# Reading a minibinder's interface with prolyl aminopeptidase

We start with a 75-residue, four-helix minibinder that lies against a mostly helical patch of a bacterial prolyl aminopeptidase.

Target: MSAVAEGFVPFRGYRTWYRVVGNGEESGKLPLLTVHGGPGASSDYLAPLEAIATTGRRVIFYDQLGGAGRSDQPSDPSLWTVDLYKDELATVLRALGLGRYHLLGSSWGGMLGMEHALTQPGGLASLVIASSPASMRQWVTEANRLRADLPVEVNETLLRHEAAGTTSDAEYQEAMLVFYRRHVCRLDPWPDCVTRTFARLEQHPEVYNTMNGPSEFFVTGTLKDWDIIRRLPEIRVPTLVISGEFDEATPAINRTVHEGIAGSESVILDGCSHMAFVEKPGEYAEIVDRFLGRVEAAIPARR

Starting design: FRFLIKQLAQSSSPGGEADPESEEDLREAYRRLRSPEEARRLHRAFMEYYEEYERRGGTDFREAFLEFIRRRRSQ

Modelled complex:
């Protein structure tokens, strides 16, 4: 059984919670830092990625500040910016002594992972972009295309509440669940790690509301114009772009990211959606771990 | 809160038998919700309960939720 440790990293007068699975790295291996999505959720739904620690590396989780997890939750919407989260990620890396590392970012966490890679950090050995867009415009376009395939009464319910500004209504949330079951997690019932994540987010939605907005279809927050497609060629580290066949981060979104990053690998998992590491945890962990191993084998031995 | 009730009522447990008492408890909890404000209050109360459950070494989210709604019914 892999060792587990947790603690807090000081960040801007607050505390950022983290959890480390594994004791260290076998010779030639590097730790994996995971970055959760939302924005503003928690790392709970990433828990199946713990399995990657069994191959001889640490797997690290942290809850982004202000989000729904175990970090401090100051109520100040002006804090929730891409730049703040880039600084937090760098602070976590430094505090944990991660001089060389792999990074896996899920959804918003992959957007943040790309933003991190664009700073050209000396320690980043590879990037895994899990179910993440490079453009919020493309994200919204694809989400609305998928919505059009929902039962007509579900789609009409969603549109009605969006027009009325009543997206907090129970009817809207129930209609959203139809979309989530198709495109976010296709297991029935949802595993506890997924259910917990949504339960936390319901309790503390401030970051999600500030940066994203009411829903996947209706992005009105500060991320609405975020687009790094033209900067993707600047990402030079080995990169894996991985998503599900039915993912809300559609194959078209995967293709955009993959084609923008020279030398990157692309994987679409059959039958999976946004949380493929939950839906097919063994297969997912194996794909990611093999990619990390290939990167590690290509690193020159230097003193 | 409504999401949690619905999600947990859909639980199928092939290795465990269906529990008619648990399903009735979930249905009753749903019926008793009177307003969105009450649902938010109960959700907050449950999440506080769950954090303590985890500190005691608990690992079963479904059982924590059922335990919570059963205790609230007796109050």
């Amino acid at each position: 059984m892999s060792a587990v440790a947790e603690g807090f990293v000081p960040f801007r007068g607050y505390r950022t919670w983290y959890r480390v699975v594994g004791n260290g790295e076998e010779s030639g291996k590097l730790p994996l830092l995971t970055v959760h999505g939302g924005p503003g959720a928690s790392s709970d739904y990433l828990a199946p990625l713990e399995a990657i620690a069994t191959t001889g590396r640490r797997v690290i989780f942290y809850d982004q500040l202000g989000g729904a997890g175990r970090s401090d939750q100051p109520s100040d919407p002006s804090l929730w910016t891409v730049d703040l989260y880039k600084d937090e990620l760098a602070t976590v890396l430094r505090a944990l002594g991660l001089g060389r590392y792999h990074l896996l970012g899920s959804s918003w966490g992959g957007m943040l992972g790309m933003e991190h890679a664009l700073t050209q950090p000396g320690g980043l050995a590879s990037l895994v972009i899990a179910s993440s867009p490079a453009s919020m415009r493309q994200w919204v376009t694809e989400a609305n295309r998928l919505r059009a395939d929902l039962p007509v009464e579900v789609n009409e319910t969603l549109l009605r509440h969006e027009a009325a500004g009543t997206t907090s209504d129970a009817e809207y949330q129930e209609a959203m669940l139809v979309f989530y079951r198709r495109h976010v997690c296709r297991l029935d019932p949802w595993p506890d790690c997924v259910t917990r994540t949504f339960a936390r987010l319901e309790q503390h939605p401030e970051v999600y509301n500030t940066m994203n907005g009411p829903s996947e279809f209706f992005v009105t927050g500060t991320l609405k114009d975020w687009d790094i497609i033209r900067r993707l060629p600047e990402i030079r580290v080995p990169t894996l772009v991985i998503s599900g066949e039915f993912d809300e981060a559609t194959p078209a979104i995967n293709r955009t990211v993959h084609e923008g990053i020279a030398g990157s690998e692309s994987v679409i998992l059959d039958g999976c959606s946004h949380m493929a590491f939950v839906e097919k945890p063994g297969e997912y962990a194996e794909i990611v771990d093999r990619f990390l191993g290939r990167v590690e084998a290509a690193i020159p031995a230097r003193r | 809160f409504r999401f949690l009730i619905k999600q947990l009522a859909q639980s199928s447990s092939p290795g465990g038998e269906a529990d008619p008492e648990s399903e009735e408890d979930l249905r009753e909890a749903y019926r008793r919700l009177r307003s969105p404000e009450e649902a938010r209050r109960l959700h907050r109360a449950f999440m506080e309960y769950y954090e303590e459950y985890e500190r005691r070494g608990g690992t079963d989210f479904r059982e924590a939720f059922l335990e919570f709604i059963r205790r609230r019914r007796s109050q």

The binder's first helix rests F3 against target L177, W190 and F198. Its third helix runs along target R196 to Q203, and its fourth sets F61 against target D192, T195 and R196. Every structure and every effect on binding here is a computer's judgment of a modelled interface, not a measurement.

Each round mutates the binder that is best so far, called the reference. Residues numbered above 75 always belong to the target.

## The target's D188–P189 loop and the binder's third helix

Q: Binder Q10 grazes target D188 and P189, S11 rests on P189, and Y50 lies against R196. Gain, loss or no change from Q10E/S11I/Y50D?

A: A predicted loss, and the starting design remains the reference. The variant has no reliable pose. Placing glutamate near acidic D188 or removing the ring from R196 could each hurt, but neither is tested alone.

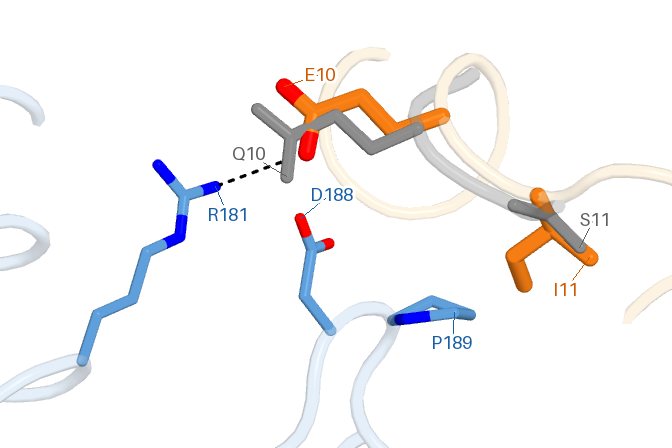
Q10E/S11I beside target R181, D188 and P189, with old side chains gray, new ones orange and target residues blue. Throughout, dashed lines are the polar contacts of just the one model drawn; the text goes by what most predictions agree on, which may be fewer bonds.

Q: Binder Q10 still skims that loop, while H43 hydrogen-bonds to the backbone of target A199 and touches E202 and Q203. Is Q10K/H43R bad news for binding?

A: No, good news: predicted binding rises, and this becomes the reference. K10 forms a salt bridge with D188 and leans on P189, despite positive R181 nearby. R43 pairs with E202 and hydrogen-bonds to Q203. Matching these acids with long, positive side chains plausibly outweighs losses elsewhere, including binder K6's bridge to E174.

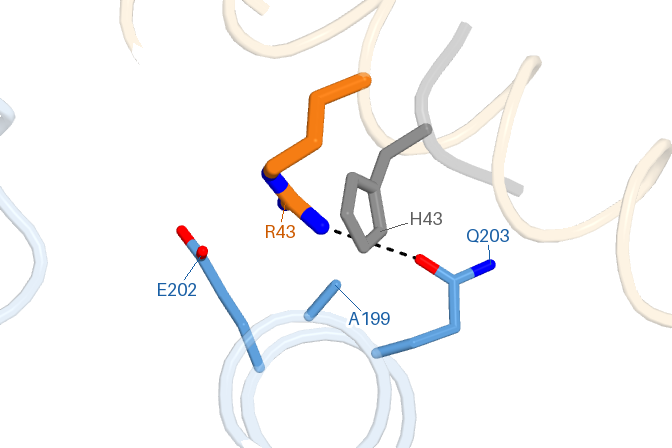
H43R beside target A199, E202 and Q203.

Q: Binder R43 now holds E202 and Q203, and E54 forms salt bridges with target R70 and R200. True or false: R43F/E54K would boost affinity?

A: False; predicted affinity falls sharply, and the reference stands. No dependable pose emerges. Phenylalanine cannot supply arginine's polar bonds, and lysine would face positive charges, so either may be responsible.

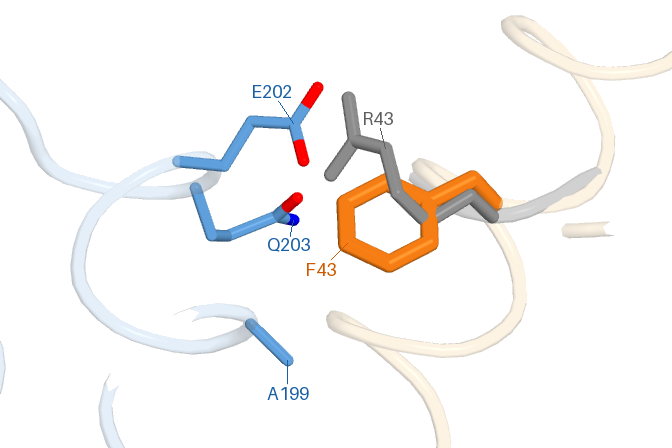
R43F laid onto the earlier design's pose, near target A199, E202 and Q203.

Q: Binder Q7 touches target P189 and hydrogen-bonds to the W190 backbone, R44's backbone bonds to Q203, and F61 rests on R196. Does Q7L/R44H/F61E retain less affinity than the reference?

A: Yes, far less by prediction, so it is dropped. Its placement is uncertain. Likely liabilities are leucine's inability to make a side-chain hydrogen bond and the replacement of a ring by an acid near D192.

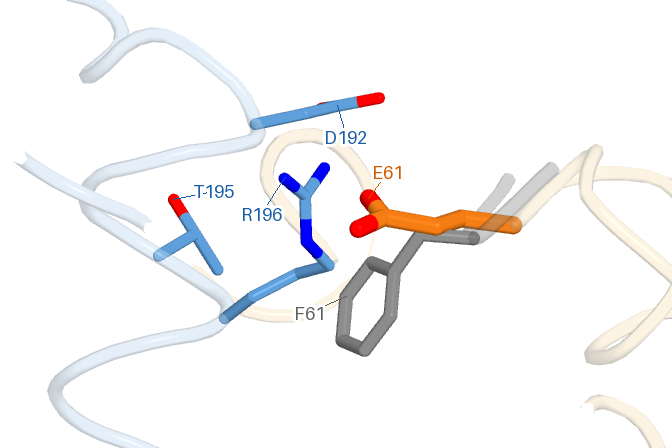
F61E laid onto the earlier design's pose, near target D192, T195 and R196.

## The first helix and its neighbours

Q: Binder R2 brushes target E174, P36 brushes A170, and E51 hydrogen-bonds to H204. Gain, loss or no change from R2L/P36V/E51Q?

A: A large predicted loss, leaving the reference in place. The variant cannot be positioned with confidence, and these modest contacts do not explain so steep a fall.

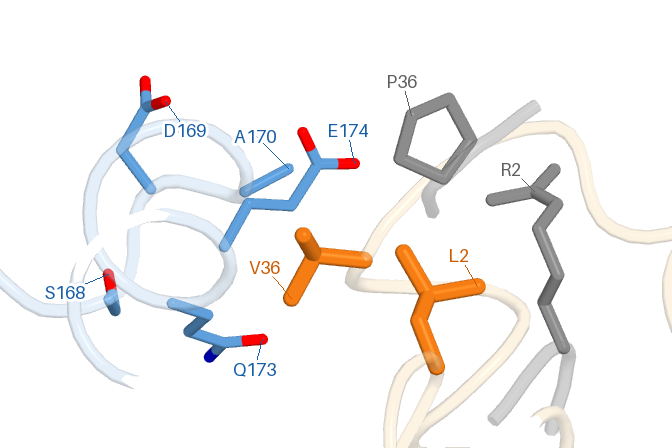
P36V/R2L near target S168, A170 and E174.

Q: Binder F3 lies against target L177 and W190, L4 only just reaches T195, and P14 and L66 have no lasting target contact. Is F3I/L4I/P14S/L66V bad news for binding?

A: No, computed binding improves, and all four mutations enter the reference. I3 fits against Q173, E174, L177 and W190, and I4 against T195, F198 and A199, while S14 and V66 make no steady contact. Binder K6 regains its bridge to E174 as R43 loses its bridge to E202. The branched isoleucines probably fit this surface better, though no mutation is isolated.

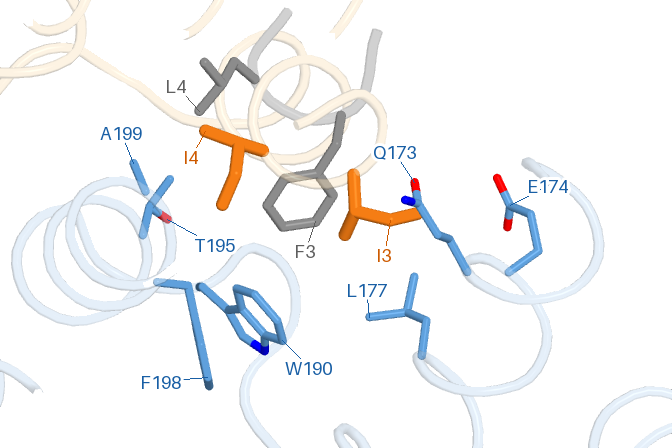
F3I/L4I among target L177, W190, T195, F198 and A199.

Q: Binder I4 now covers target T195, F198 and A199, and S11 sits on P189. True or false: I4L/S11L would boost affinity?

A: False; modelled affinity drops steeply, and we keep the reference. There is no trustworthy pose to inspect. Earlier references tolerate L4, so suspicion falls partly on a bulky residue at position 11, a feature shared with the first round.

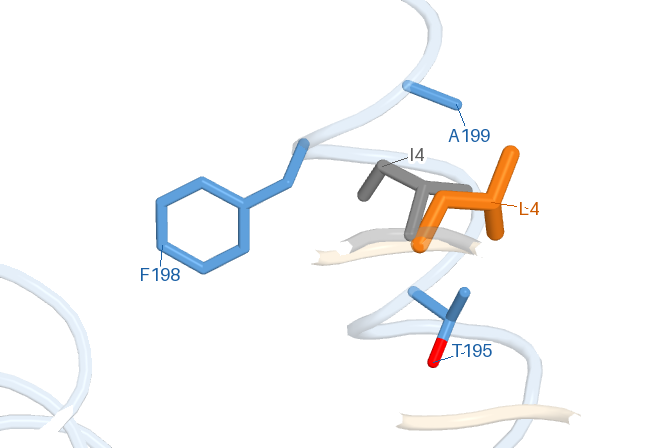
I4L beside target T195, F198 and A199.

## Around target D192 and the helix that follows

Q: Binder E54 pairs with target R200. F61 lies against T195, R196 and A199, its backbone bonded to D192. Does E54W/F61Q retain less affinity than the reference?

A: Yes, it is predicted to retain much less and is set aside. Its pose is unresolved, but giving up both a salt bridge and a well-placed aromatic ring is a plausible cause.

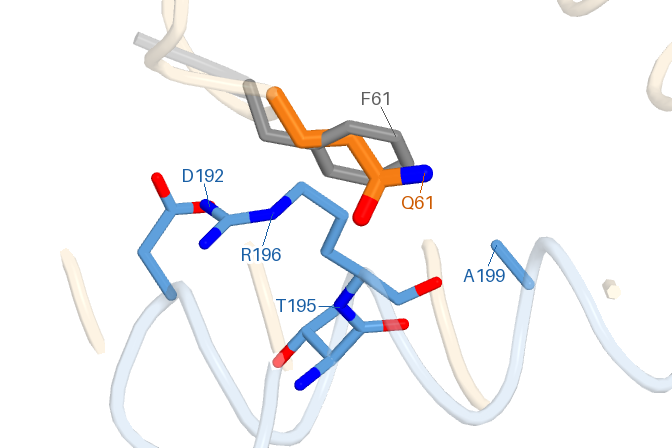
F61Q laid onto the earlier design's pose, near target D192, T195, R196 and A199.

Q: Neither binder S13, in a loop, nor A29, in the second helix, steadily touches the target. Gain, loss or no change from S13G/A29V?

A: A predicted gain, giving a new reference. G13 merely grazes D192, and V29 has no lasting contact. Elsewhere, binder R2 pairs with E174, F61 meets D192, and Q7 reaches T195 as I4 and L8 leave it. The benefit may be indirect, through loop flexibility or internal packing.

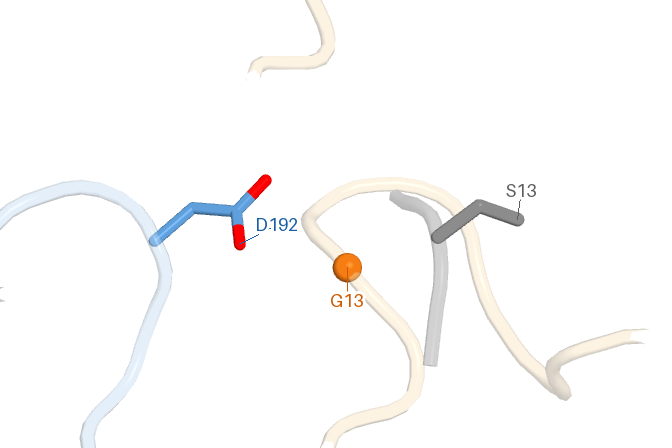
S13G near target D192.

Q: Binder E54 still pairs with target R200, and the backbone of R62, in the fourth helix, bonds to D192. Is E54S/R62W bad news for binding?

A: Yes, predicted binding suffers badly, so neither mutation is kept. No convincing pose appears. Serine cannot replace the salt bridge, and losing a positive charge near D192 may add to the cost.

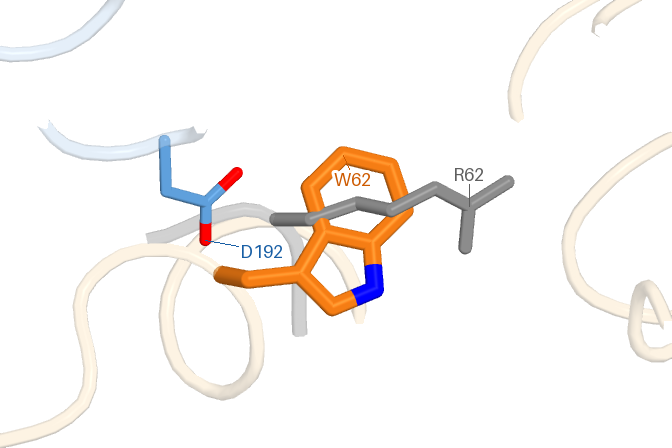
R62W laid onto the earlier design's pose, near target D192.

Q: Binder R43 touches target E202 and hydrogen-bonds to Q203, while Y50 rests on R196. True or false: R43F/Y50R would boost affinity?

A: False; expected affinity goes far down, and the reference holds. Placement is again uncertain. Both variants carrying R43F fare poorly, suggesting a need for polar bonds there, although R50 could also repel R196.

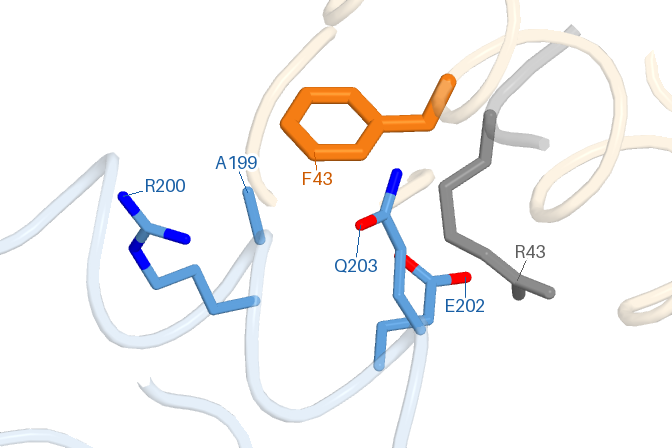
R43F beside target A199, R200, E202 and Q203.

## The supporting helices and the contact face

Q: Binder E23 and L26 in the second helix, and E48 in the third, make no consistent target contact. Does E23S/L26I/E48R retain less affinity than the reference?

A: No, it is predicted to hold more and becomes the reference. The new residues make no steady contact either. Binder I3 settles against W190, and I4 and L8 return to T195, while the contacts gained with S13G/A29V fade. A subtle shift of the helices is possible, but the contacts offer no clear explanation.

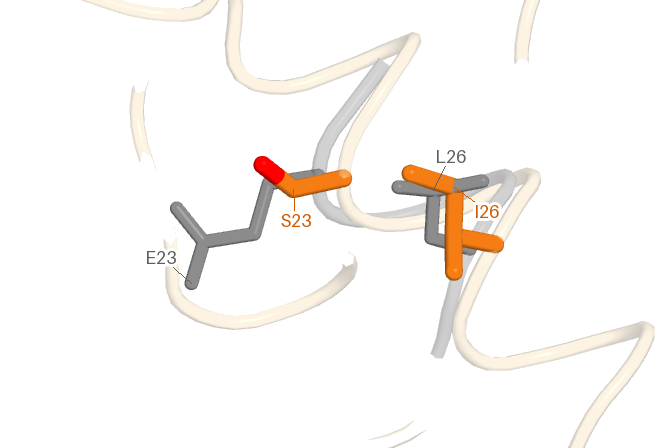
E23S/L26I, with no target residue close enough to draw.

Q: Binder Q7 rests on target W190 and bonds to its backbone, S14 now hydrogen-bonds to D192, and R43 bridges to E202 and bonds to Q203. Gain, loss or no change from Q7Y/S14N/R43Q?

A: A large computed loss, so the reference is unchanged. Y7 touches L177, P189 and W190 without the hydrogen bond, and I3 loses W190. N14 scarcely reaches D192. Q43 bonds to the A199 backbone but cannot form the salt bridge. The added packing apparently fails to repay the lost polar bonds.

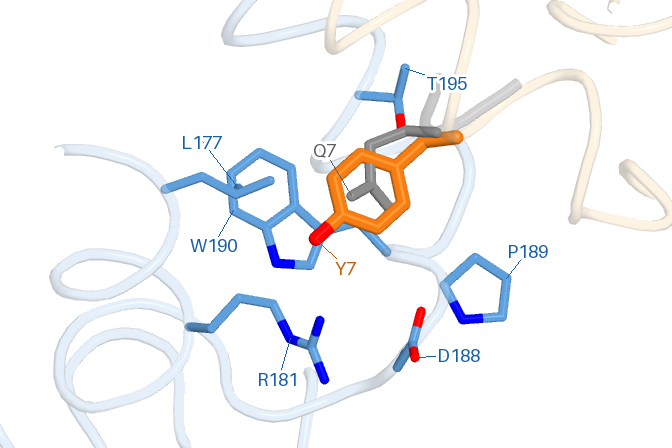
Q7Y among target L177, P189 and W190.

Q: Binder R2 rests on target A170, K10 pairs with D188 and touches P189, and loop residue T59 skims D192 and R196. Is R2T/K10E/T59D bad news for binding?

A: Yes, modelled binding suffers, and the variant is discarded. E10 keeps P189 but loses the salt bridge, T2 only grazes A170, D59 has no steady partner, and I3 loses W190. Both variants with E10 fall behind, consistent with D188 preferring a positive neighbour.

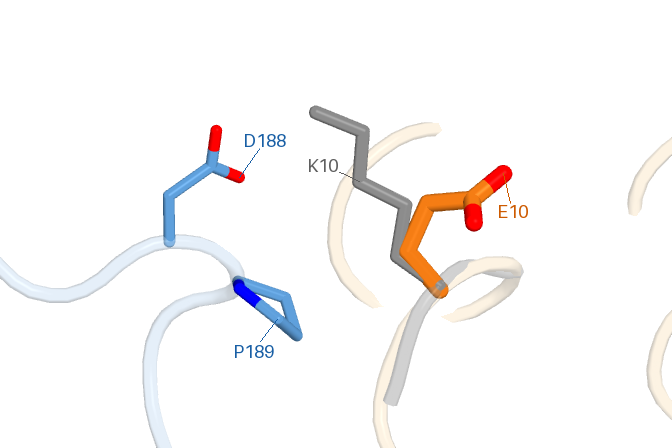
K10E beside target D188 and P189.

Q: Binder I3 nestles against target Q173, E174, L177 and W190, and M47 against A199, R200 and Q203. S14 bonds to D192, which R62 brushes. True or false: I3K/S14L/M47Q/R62E would boost affinity?

A: False; predicted affinity plunges, and nothing carries forward. With no reliable pose, we can only infer the costs: polar groups in nonpolar packing positions, a lost hydrogen bond, and another acid near D192.

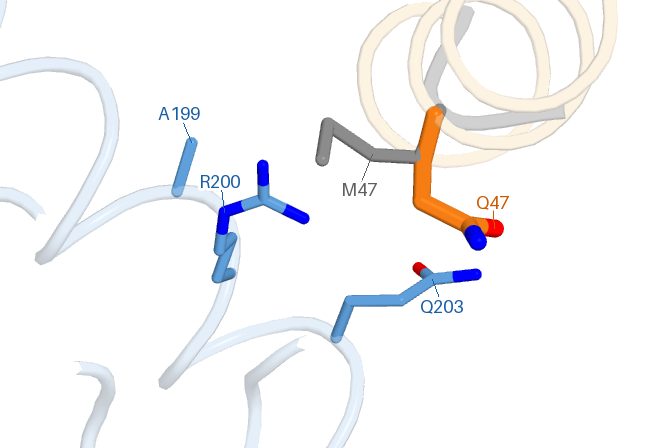
M47Q laid onto the earlier design's pose, near target A199, R200 and Q203.

## The rim of the interface

Q: Binder F1 bonds through its backbone to target E202, while P36 and R44 lightly touch S168 and Q203, respectively. Does F1E/P36I/R44E retain less affinity than the reference?

A: Yes, far less in the prediction, and the reference stays. I36 meets A170 and Q173, and E44 meets Q203, but E1 puts negative charge beside E202. Binder L8, S11 and Y30 lose their contacts with T195, P189 and E174. Repulsion may contribute by shifting the whole binder.

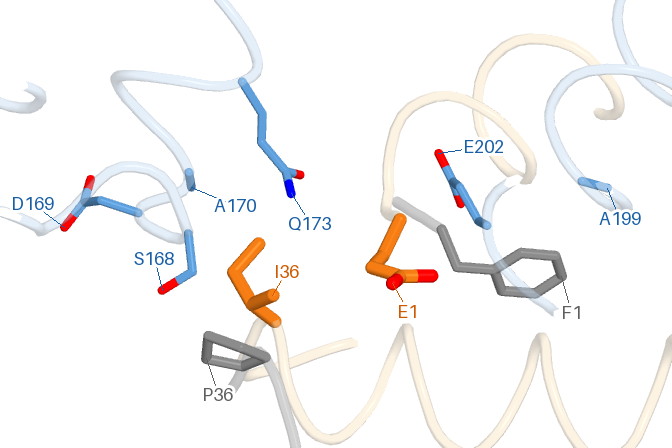
F1E/P36I near target S168, A170, Q173 and E202.

Q: Binder R41 and E51, both in the third helix, currently have no steady target partner. Gain, loss or no change from R41E/E51R?

A: Essentially no predicted change, so the reference is retained. R51 grazes target Q73, and binder Y30 loses its hydrogen bond to E174. These positions seem peripheral enough to tolerate the paired charge swap.

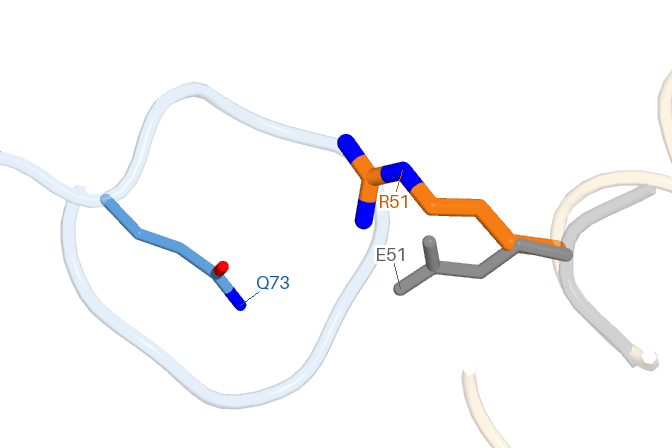
E51R near target Q73.

## What this target wants from a binder

The best design overall is the reference from round 12, predicted to bind far better than the start. It carries F3I/L4I/Q10K/S13G/P14S/E23S/L26I/A29V/H43R/E48R/L66V.

Final design: FRIIIKQLAKSSGSGGEADPESSEDIREVYRRLRSPEEARRLRRAFMRYYEEYERRGGTDFREAFVEFIRRRRSQ

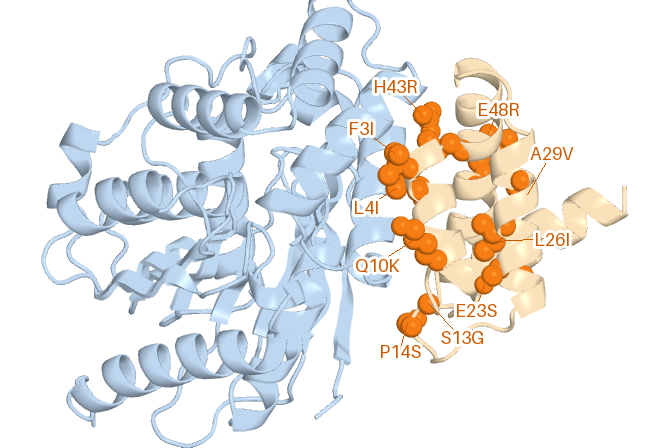
The final complex, with the target pale blue, the binder pale orange and side chains that differ from the start as orange spheres.

The predictions favor nonpolar packing surrounded by matched polar groups. Binder positions 3 and 4 suit isoleucine, against target L177 and W190 on one side and T195, F198 and A199 on the other. Binder M47 and the rings of Y50 and F61 cover the target helix around R196 and A199.

Around that packing, they favor positive side chains at binder positions 6, 10 and 43, facing target E174, D188 and E202, and an acid at 54, facing R200. Glutamine at 7 and serine at 14 supply hydrogen bonds to the W190 backbone and D192. Mutations away from the contact face may help indirectly.

They disfavor variants with acids at binder positions 1, 10, 61 or 62, bulky residues at 11, phenylalanine at 43, or no acid at 54. Because every round combines mutations, each of these single-position preferences remains an inference.